# What the target protein EYO12_01235 asks of a nanobody

The target is the nucleoid-associated protein EYO12_01235 from Candidatus Saccharibacteria.

Target sequence: MSKFDQAKMVMQMRKVQKQLAKTVVEVEAGEGAVKIQMTGEQKVKNVEIDPEKVDIENIGELEDWLKDAFRDAIKNSQAEAAEKMKPFLGGGGLGNLGL

Starting nanobody: QVQLVESGGGLVQPGGSLRLSCAASGSDSRYRLRGWYRQAPGKQRELVAHIINKRNIKYADSVKGRFTISRDNAKNTVYLQMNSLKPEDTAVYYCNEGPRIRYRVNGEPVDGDPSWGQGTQVTVSS

Structure prediction before any mutation:
């Protein structure tokens, strides 16, 4: 790989990293009772709970929804990062991202 | 993978009642959206009722006041009590379990697939 090709790849990867910072993954549990927004860099942007959809006599339900929502927000954010890096991997899988 | 098994269908006269059951196994089904859909011959599958908890239940307009959805989380089972049955209620009834999480990327939904049972026939005729 030439030095020109290396510099071009680095510039494209920096563009993708900036795009990931602006990417928003939103996950929803409990049909809108819990919503979490996370960036493509796994930074939490927002957590929203709709009190009209929460059964306060069963707080364990809300706790399970929050746990599932955070877990999946992280996974989906990681999947977005992997997908956007895919063109730089020469057709390889996630193992070629160095993640 | 959750497995859903419907039971309780059958042949009943107009005005009669049936109680459908849908047992879930193979994964944790607590606190998940559960629902009943139906499909009559030549028609598209349509929502009948769905439930998350006592604060979040929805019925199709055509069954309000006649059908009641309920759940027993200890048994991982959802029920549909169908009263005042009419010939137009004749259909295959399917239960489902919605995705654990729905998600969007930059505002665009990414599909989660619901899980479906095999269906149970309900026939209302004299």
């Amino acid at each position: 790989m030439s030095k020109f090709d290396q510099a071009k790849m680095v510039m494209q990867m920096r563009k993708v990293q900036k795009q990931l910072a602006k990417t928003v993954v939103e996950v929803e549990a409990g049909e809108g009772a819990v919503k979490i927004q996370m960036t493509g860099e796994q930074k939490v942007k927002n957590v929203e709970i709709d009190p009209e959809k929460v059964d306060i006599e069963n707080i364990g339900e809300l706790e399970d929804w929050l746990k599932d929502a955070f877990r999946d927000a992280i996974k989906n954010s990681q999947a977005e990062a992997a997908e956007k890096m895919k063109p730089f991997l020469g057709g390889g899988g996630l193992g070629n991202l160095g993640l | 993978q959750v497995q859903l098994v419907e039971s309780g269908g059958g042949l009943v006269q107009p005005g009669g009642s049936l109680r459908l059951s849908c047992a879930a196994s193979g994964s944790d089904s607590r606190y998940r959206l559960r629902g009943w859909y139906r499909q009559a011959p030549g028609k598209q599958r349509e929502l009948v009722a769905h439930i998350i908890n006592k604060r979040n239940i929805k019925y199709a307009d055509s069954v309000k006041g006649r059908f009641t959805i309920s759940r027993d989380n200890a048994k991982n089972t959802v029920y549909l009590q169908m009263n005042s049955l009419k010939p137009e209620d004749t259909a295959v009834y399917y239960c489902n379990e919605g995705p654990r999480i729905r998600y969007r990327v930059n505002g665009e939904p990414v599909d989660g697939d619901p899980s479906w049972g095999q269906g149970t026939q309900v026939t209302v005729s004299s």

Every structure and every binding outcome described here was computed by a model, not measured at the bench.

## The third loop on the target's strand

Following Ile101 to Leu and Arg104 to Trp, the complex was predicted to show improved binding over its parent, the starting nanobody. Both residues, numbered straight along the chain, sit in the binder's third loop. Leu101 kept all of Ile101's contacts, with the target's Val27, Ala29, Asp68, Ala69 and Asp72. At 104, the backbone pairing with the target's Glu26 survived, and the new Trp also lay against Glu26 and Glu28. That broad aromatic surface may explain the gain, but the two changes were never separated. Both were carried forward.

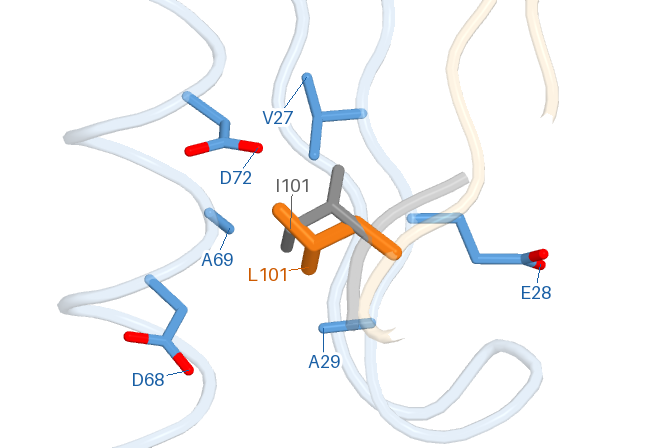
Ile101 to Leu in the binder, with the old side chain gray, the new one orange and the target's residues, including Val27, Ala29, Asp68 and Asp72, blue. Dashes in these pictures mark polar contacts in a single prediction; the discussion ignores those that don't recur across predictions.

## The first loop beside Trp65

As far as binding the target goes, Tyr31 to Gly was predicted to be beneficial. In the parent, now carrying Leu101 and Trp104, the Tyr31 side chain rested on the target's Glu61, Asp64 and Trp65, while its backbone hydrogen-bonded to Trp65. Gly31 gave up the side-chain contacts and kept the backbone bond. Nearby, the binder's Arg30 lost its salt bridge with Asp64, while Arg55 gained one with Glu52 and the Asn56 side chain bonded to the backbone of Gly30. The contacts don't settle why less side chain was better here, but Gly31 joined the parent.

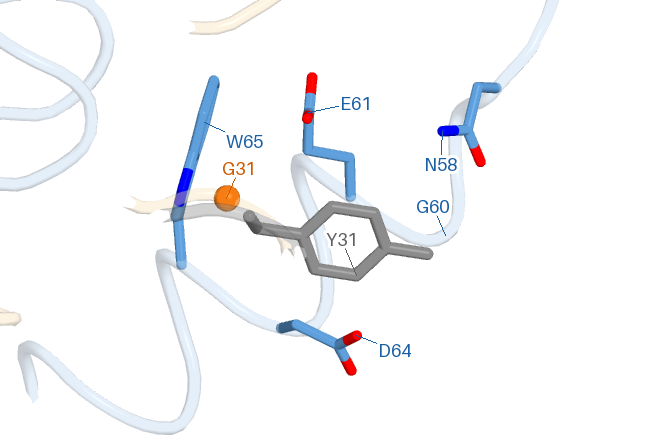
Tyr31 to Gly in the binder, beside the target's Glu61, Asp64 and Trp65.

## The second loop and its acidic neighbours

Following Arg55 to Gly, the complex with the target was predicted to be far less stable. Arg55 had formed a salt bridge with the target's Glu52 and lain against Lys53 and Asp55. With Gly there, the model could no longer place the binder with any confidence. Gly has neither charge nor side chain to offer the acidic residues, which is the likely reason for so large a loss. The parent kept Arg55.

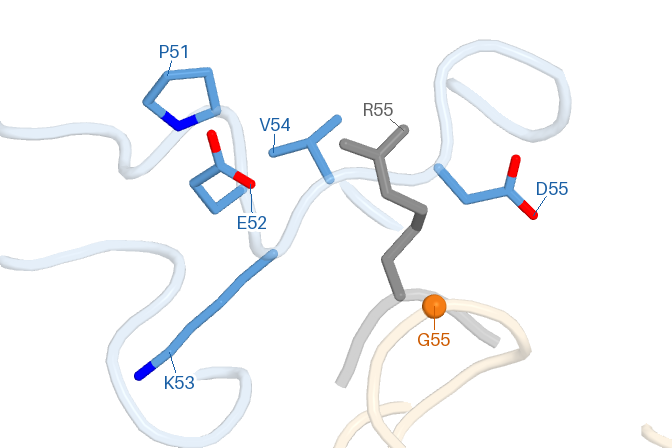
Arg55 to Gly in the binder, near the target's Glu52, Lys53 and Asp55.

Asn53 to Asp, compared with the parent, was predicted to reduce affinity for the target severely. The Asn53 side chain had hydrogen-bonded to Glu61 and to the backbone of Lys53, both on the target, and had also packed against Glu61. The Asp mutant had no reliable predicted placement. Asp is almost the same size as Asn, so the likely fault is its negative charge, set beside the equally negative Glu61. The change was dropped.

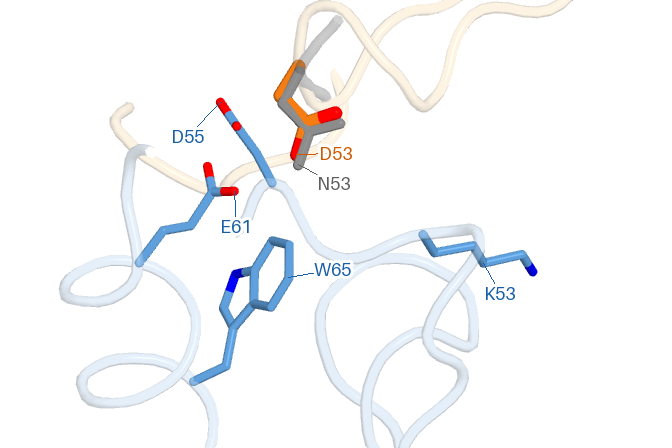
Asn53 to Asp in the binder, laid onto the earlier design's pose, with the target's Lys53 and Glu61.

## The third loop between strand and helix

Following Asn106 to Asp, the modelled complex showed essentially unchanged binding. Asn106 sits late in the third loop, where it touched the target's Thr23, paired backbone to backbone with Val24, and used its side chain for a second bond to Val24's backbone. Asp106 kept all of this. The two side chains are close in size, and no acidic target residue is among their contacts, so the added charge probably cost little. The parent was left as it was.

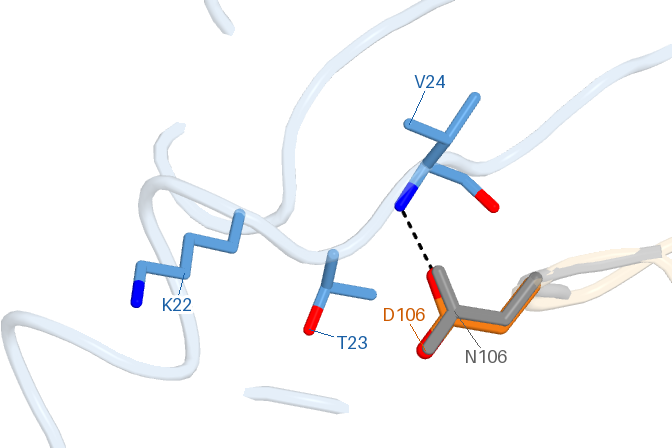
Asn106 to Asp in the binder, beside the target's Thr23 and Val24.

As far as binding the target goes, the pair Tyr103 to Arg and Asp111 to Ser was predicted to be beneficial. Tyr103 had lain against the target's Val27 and Asn76. Arg103 touched those and Val25 as well, and added a salt bridge with Asp72 and a hydrogen bond to Asn76. Residue 111 had no steady target contact before or after. Elsewhere, the binder's Arg102 packed against Glu28, while Arg55 lost its salt bridge with Glu52 and Asn56 its bond to Gly30. The longer reach of Arg103 is a plausible source of the gain, though Ser111 was not tested apart from it. Both changes entered the parent.

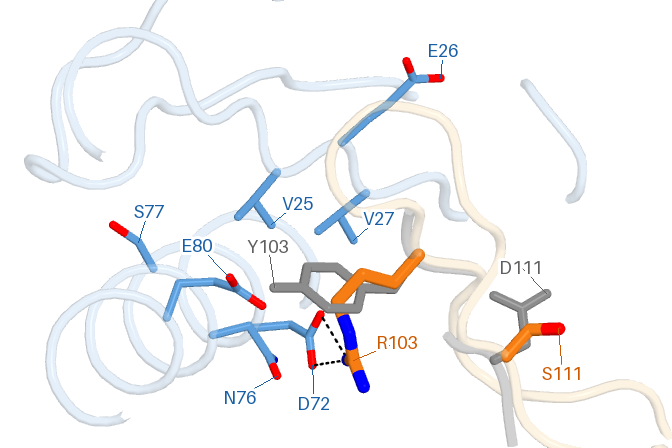
Tyr103 to Arg and Asp111 to Ser in the binder, with the target's Val25, Val27, Asp72 and Asn76.

Following Arg100 to Lys, the complex with the target was predicted to be about equally stable. Arg100 held a salt bridge with the target's Asp68. Lys100 held it too, and also packed against the same residue. Both side chains are long and positively charged, which is probably all this spot requires. The parent kept Arg100.

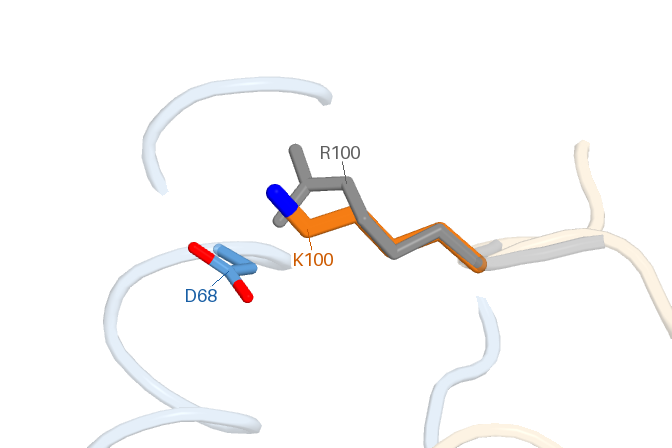
Arg100 to Lys in the binder, beside the target's Asp68.

## The three loops together

Arg55 to Lys, compared with the parent, was predicted to preserve affinity for the target. By this stage Arg55 packed against the target's Asp55 and used its side chain to bond to the backbone of Val54. Lys55 lost that bond but stayed against Asp55. It also kept a positive charge in an acidic neighbourhood, which may be why the swap cost nothing noticeable. Arg55 stayed in the parent.

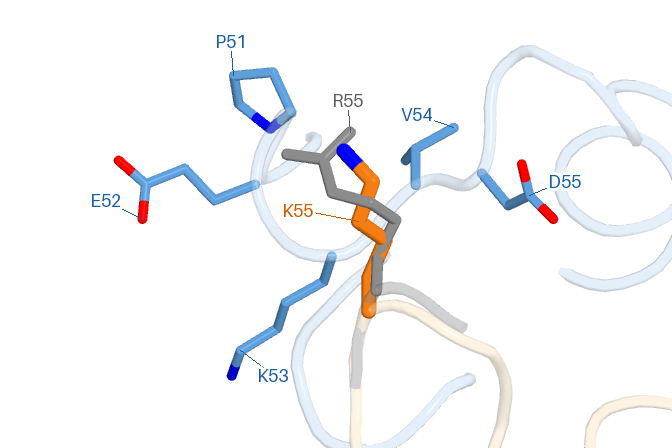
Arg55 to Lys in the binder, near the target's Glu52, Val54 and Asp55.

Following Leu33 to Met and Arg102 to Thr, the modelled complex showed severely impaired binding. Met33 stayed packed against the target's Glu31, as Leu33 had been. Thr102 kept the backbone pairing with Glu28 but lost its predecessor's packing there, along with the salt bridge to Glu31. Asn53 also lost its bond to the Lys53 backbone, and Arg103 its contact with Val25, while Arg30 regained a salt bridge with Asp64 and Arg55 touched Lys53. Losing a positive charge between two glutamates probably hurt, but the pair leaves the share of each change open. Neither was kept.

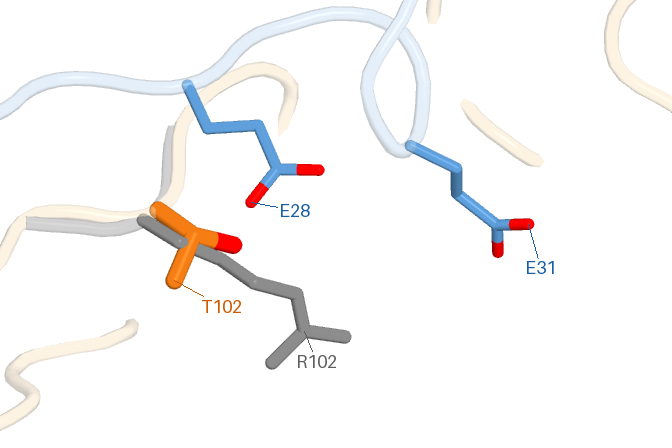
Arg102 to Thr in the binder, beside the target's Glu28 and Glu31.

As far as binding the target goes, Arg103 to Met was predicted to be neutral. Met103 gave up the salt bridge with the target's Asp72 and the hydrogen bond to Asn76, yet still lay against Val25, Val27, Asp72 and Asn76. The binder's Arg100 picked up a salt bridge with Asp72, and Arg102 exchanged its packing on Glu28 for a salt bridge. A long side chain that covers this patch seems to serve about as well without the charge. The parent retained Arg103.

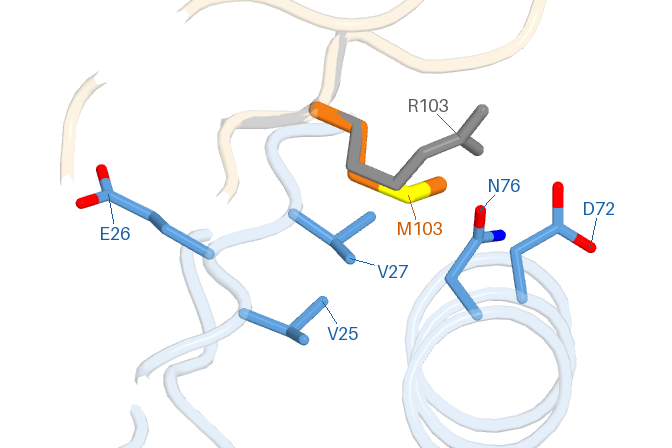
Arg103 to Met in the binder, with the target's Val25, Val27, Asp72 and Asn76.

Following Asn53 to Arg and Arg100 to Ile, the complex with the target was predicted to be far less stable. The parent's Asn53 bonded to Glu61 and to the Lys53 backbone, and Arg100 bridged to Asp68. The mutant gave no trustworthy placement, so it has no new contacts to compare. Arg is much bulkier than Asn, and Ile cannot form a salt bridge. Either could be to blame, and both were discarded.

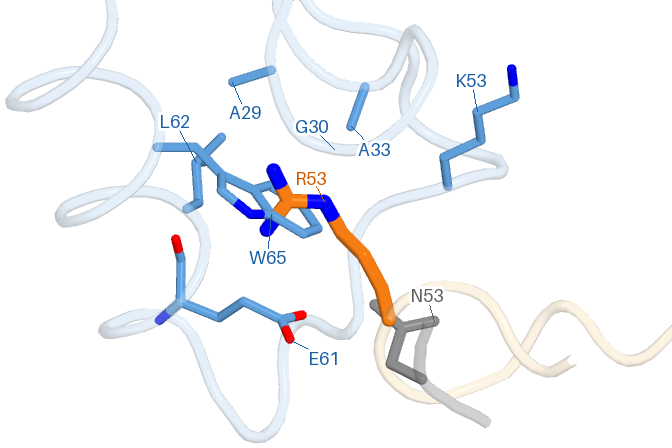
Asn53 to Arg in the binder, laid onto the earlier design's pose, with the target's Lys53, Glu61 and Trp65.

Arg103 to Tyr together with Trp104 to Arg, compared with the parent, was predicted to reduce affinity for the target, by a clear but not extreme margin. Tyr103 touched only the target's Val27 and Asn76, losing Val25 and both polar links. Arg104 kept the backbone pairing with Glu26 and gained a salt bridge to it, but no longer packed against Glu26 and Glu28. Arg102 lost its packing on Glu28 too. The new charge pair apparently did not make up for the lost contact surface, though the two changes cannot be judged apart. The parent stood.

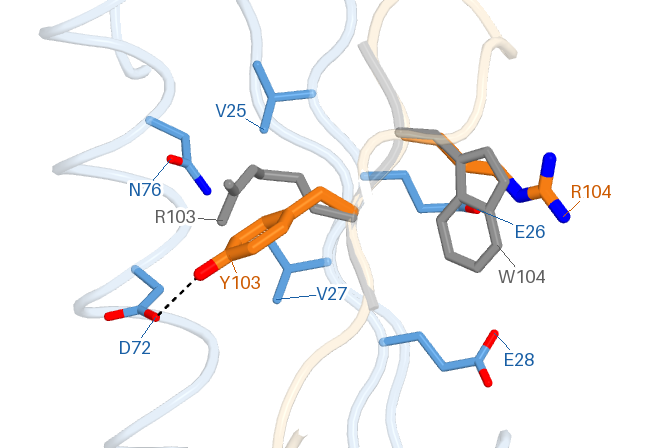
Arg103 to Tyr and Trp104 to Arg in the binder, with the target's Val25, Glu26, Glu28 and Asp72.

Following Leu33 to His, the modelled complex showed clearly impaired binding. Leu33, in the first loop, packed against the target's Glu31, and His33 made only marginal contact with it. A new salt bridge between the binder's Arg102 and Glu28 did not compensate. His is more polar than Leu, and its weaker packing is the probable cause. Leu33 remained.

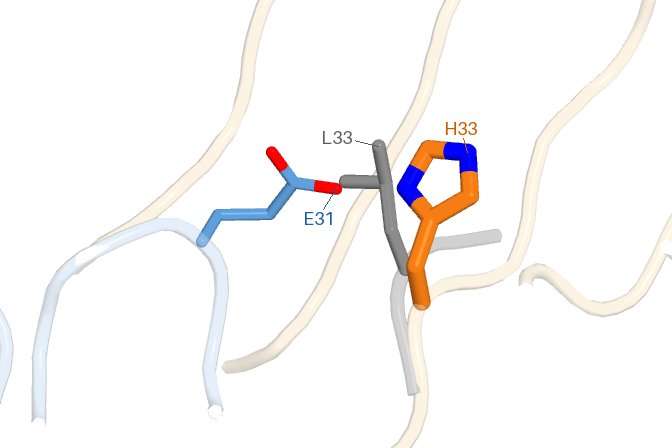
Leu33 to His in the binder, beside the target's Glu31.

As far as binding the target goes, the combination of Gly31 to Tyr and Asn53 to Thr was predicted to be strongly detrimental. Tyr31 again lay against the target's Glu61, Asp64 and Trp65, but the backbone bond to Trp65 disappeared. Thr53 touched Glu61 without either of Asn53's side-chain hydrogen bonds. Lys54 also lost its packing on Asp55, while Arg102 gained a salt bridge with Glu28. Thr is smaller than Asn and lacks its amide, a likely part of the problem, but the blame cannot be divided. The parent was unchanged.

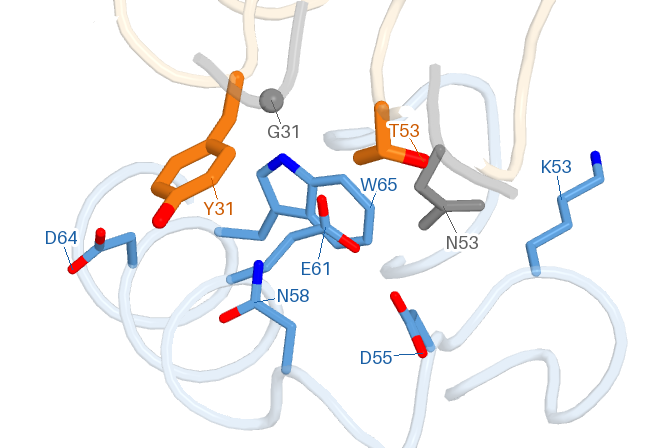
Gly31 to Tyr and Asn53 to Thr in the binder, with the target's Lys53, Glu61, Asp64 and Trp65.

Following Arg55 to Leu and Asn56 to Lys, the complex with the target was predicted to be much less stable. Leu55 still lay against the target's Asp55 but lost the bond to Val54's backbone. Asn56 had only grazed Gly30 and Lys53, whereas Lys56 packed against Lys53. Around them, Asn53 swapped its bond to the Lys53 backbone for packing on Glu61, and Lys54 came away from Asp55. An uncharged side chain among acids and a Lys facing a Lys are both poor matches, and either may have contributed. Neither change was kept.

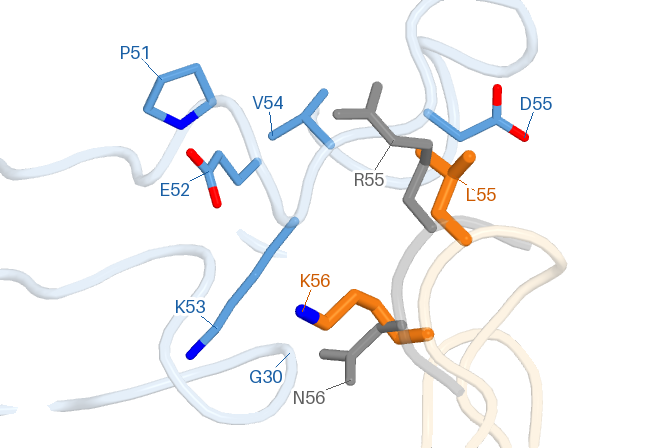
Arg55 to Leu and Asn56 to Lys in the binder, with the target's Gly30, Lys53, Val54 and Asp55.

Gly31 to Ala plus Arg102 to Leu, compared with the parent, was predicted to reduce affinity for the target drastically. The parent's Gly31 offered its backbone to Trp65, while Arg102 paired with Glu28 and bridged to Glu31. No dependable placement came out for the mutant. Leu cannot replace the charge of Arg beside those glutamates, which probably mattered, but the effect of Ala31 is unknown. Both were set aside.

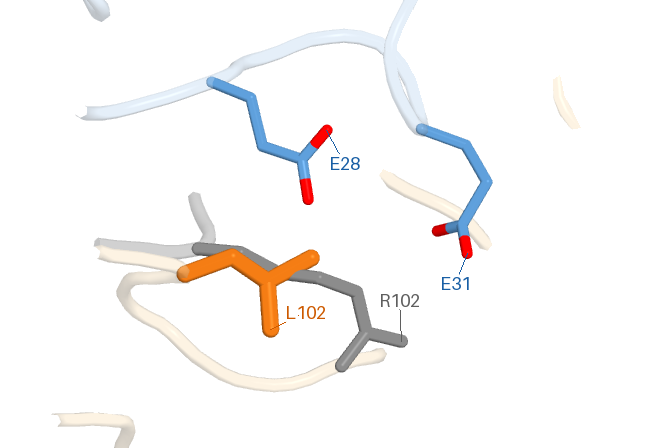
Arg102 to Leu in the binder, beside the target's Glu28 and Glu31.

Following Gly31 to Tyr and Arg103 to Tyr, the modelled complex showed plainly impaired binding. Tyr31 packed against the target's Glu61, Asp64 and Trp65, this time with the backbone bond to Trp65 intact. Tyr103 reached only Val27 and Asn76. Asn53 packed on Glu61, and new salt bridges joined Arg100 to Asp72 and Arg102 to Glu28. With so many contacts gained, the contact picture does not fully explain the loss. The parent kept Gly31 and Arg103.

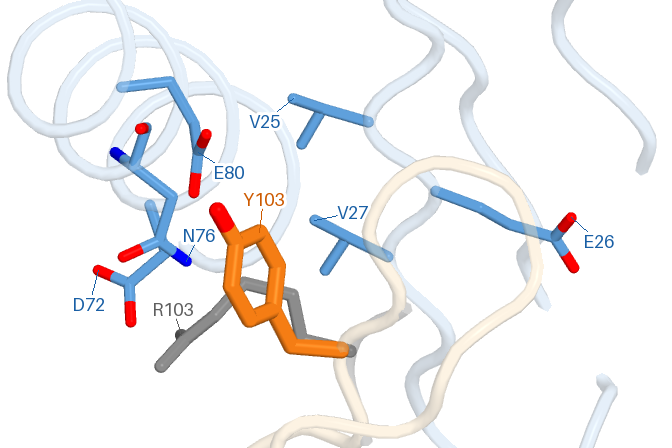
Arg103 to Tyr in the binder, with the target's Val25, Val27, Asp72 and Asn76.

As far as binding the target goes, Asn56 to Thr was predicted to be beneficial. Asn56 had brushed the target's Gly30 and Lys53, and Thr56 only brushed Lys53. The one other difference was that the neighbouring Arg55 now packed against Lys53 as well. Contacts this small offer little explanation for the improvement. Thr56 was carried forward.

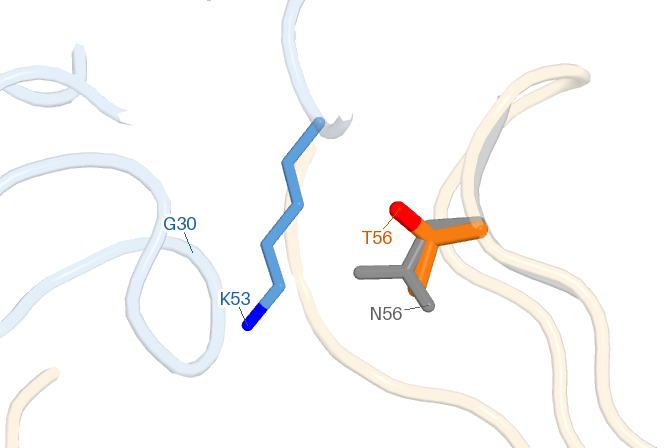
Asn56 to Thr in the binder, beside the target's Gly30 and Lys53.

That mutant was the best design overall, with a large predicted improvement over the starting nanobody. It carries Gly31, Thr56, Leu101, Arg103, Trp104 and Ser111.

Final design: QVQLVESGGGLVQPGGSLRLSCAASGSDSRGRLRGWYRQAPGKQRELVAHIINKRTIKYADSVKGRFTISRDNAKNTVYLQMNSLKPEDTAVYYCNEGPRLRRWVNGEPVSGDPSWGQGTQVTVSS

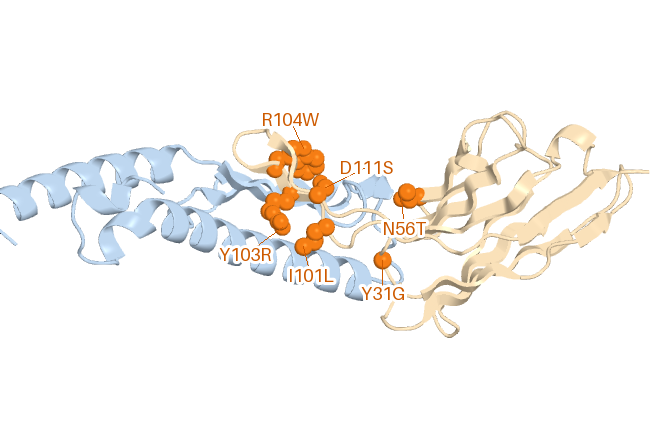
The whole final complex, with the target pale blue, the binder pale orange and the side chains that differ from the start shown as orange spheres.

## What this target wants from a binder

The target shows the binder a strand edge flanked by acidic residues, and the predictions favor a third loop that pairs with that strand through its backbone while its side chains reach outward. Positions 100 and 102 favor positive charge, facing Asp68 and the Glu28 and Glu31 pair. Lys served as well as Arg at 100, while the uncharged replacements at either position came only in pairs that failed badly. Position 103 favors a long side chain, Arg or Met. Tyr there was always in the weaker design, though never tested alone. Trp at 104 and Leu at 101 look favorable, with their separate shares unknown. Position 106 accepts Asn or Asp.

In the second loop, the predictions favor Asn at 53, and most clearly warn against Asp beside Glu61. Position 55 favors Arg or Lys among the target's acids. Gly was very poor there, and Leu fared badly in a pair. Thr is preferred to Asn at 56, for reasons the contacts leave open.

In the first loop, Gly at 31 was preferred to Tyr, even though Tyr touched more of the target, and Leu at 33 was preferred to His against Glu31. The broader lesson is to match the target's acids with positive charge, to keep negative charge away from Glu61, and not to assume that more contacts mean a better predicted binder.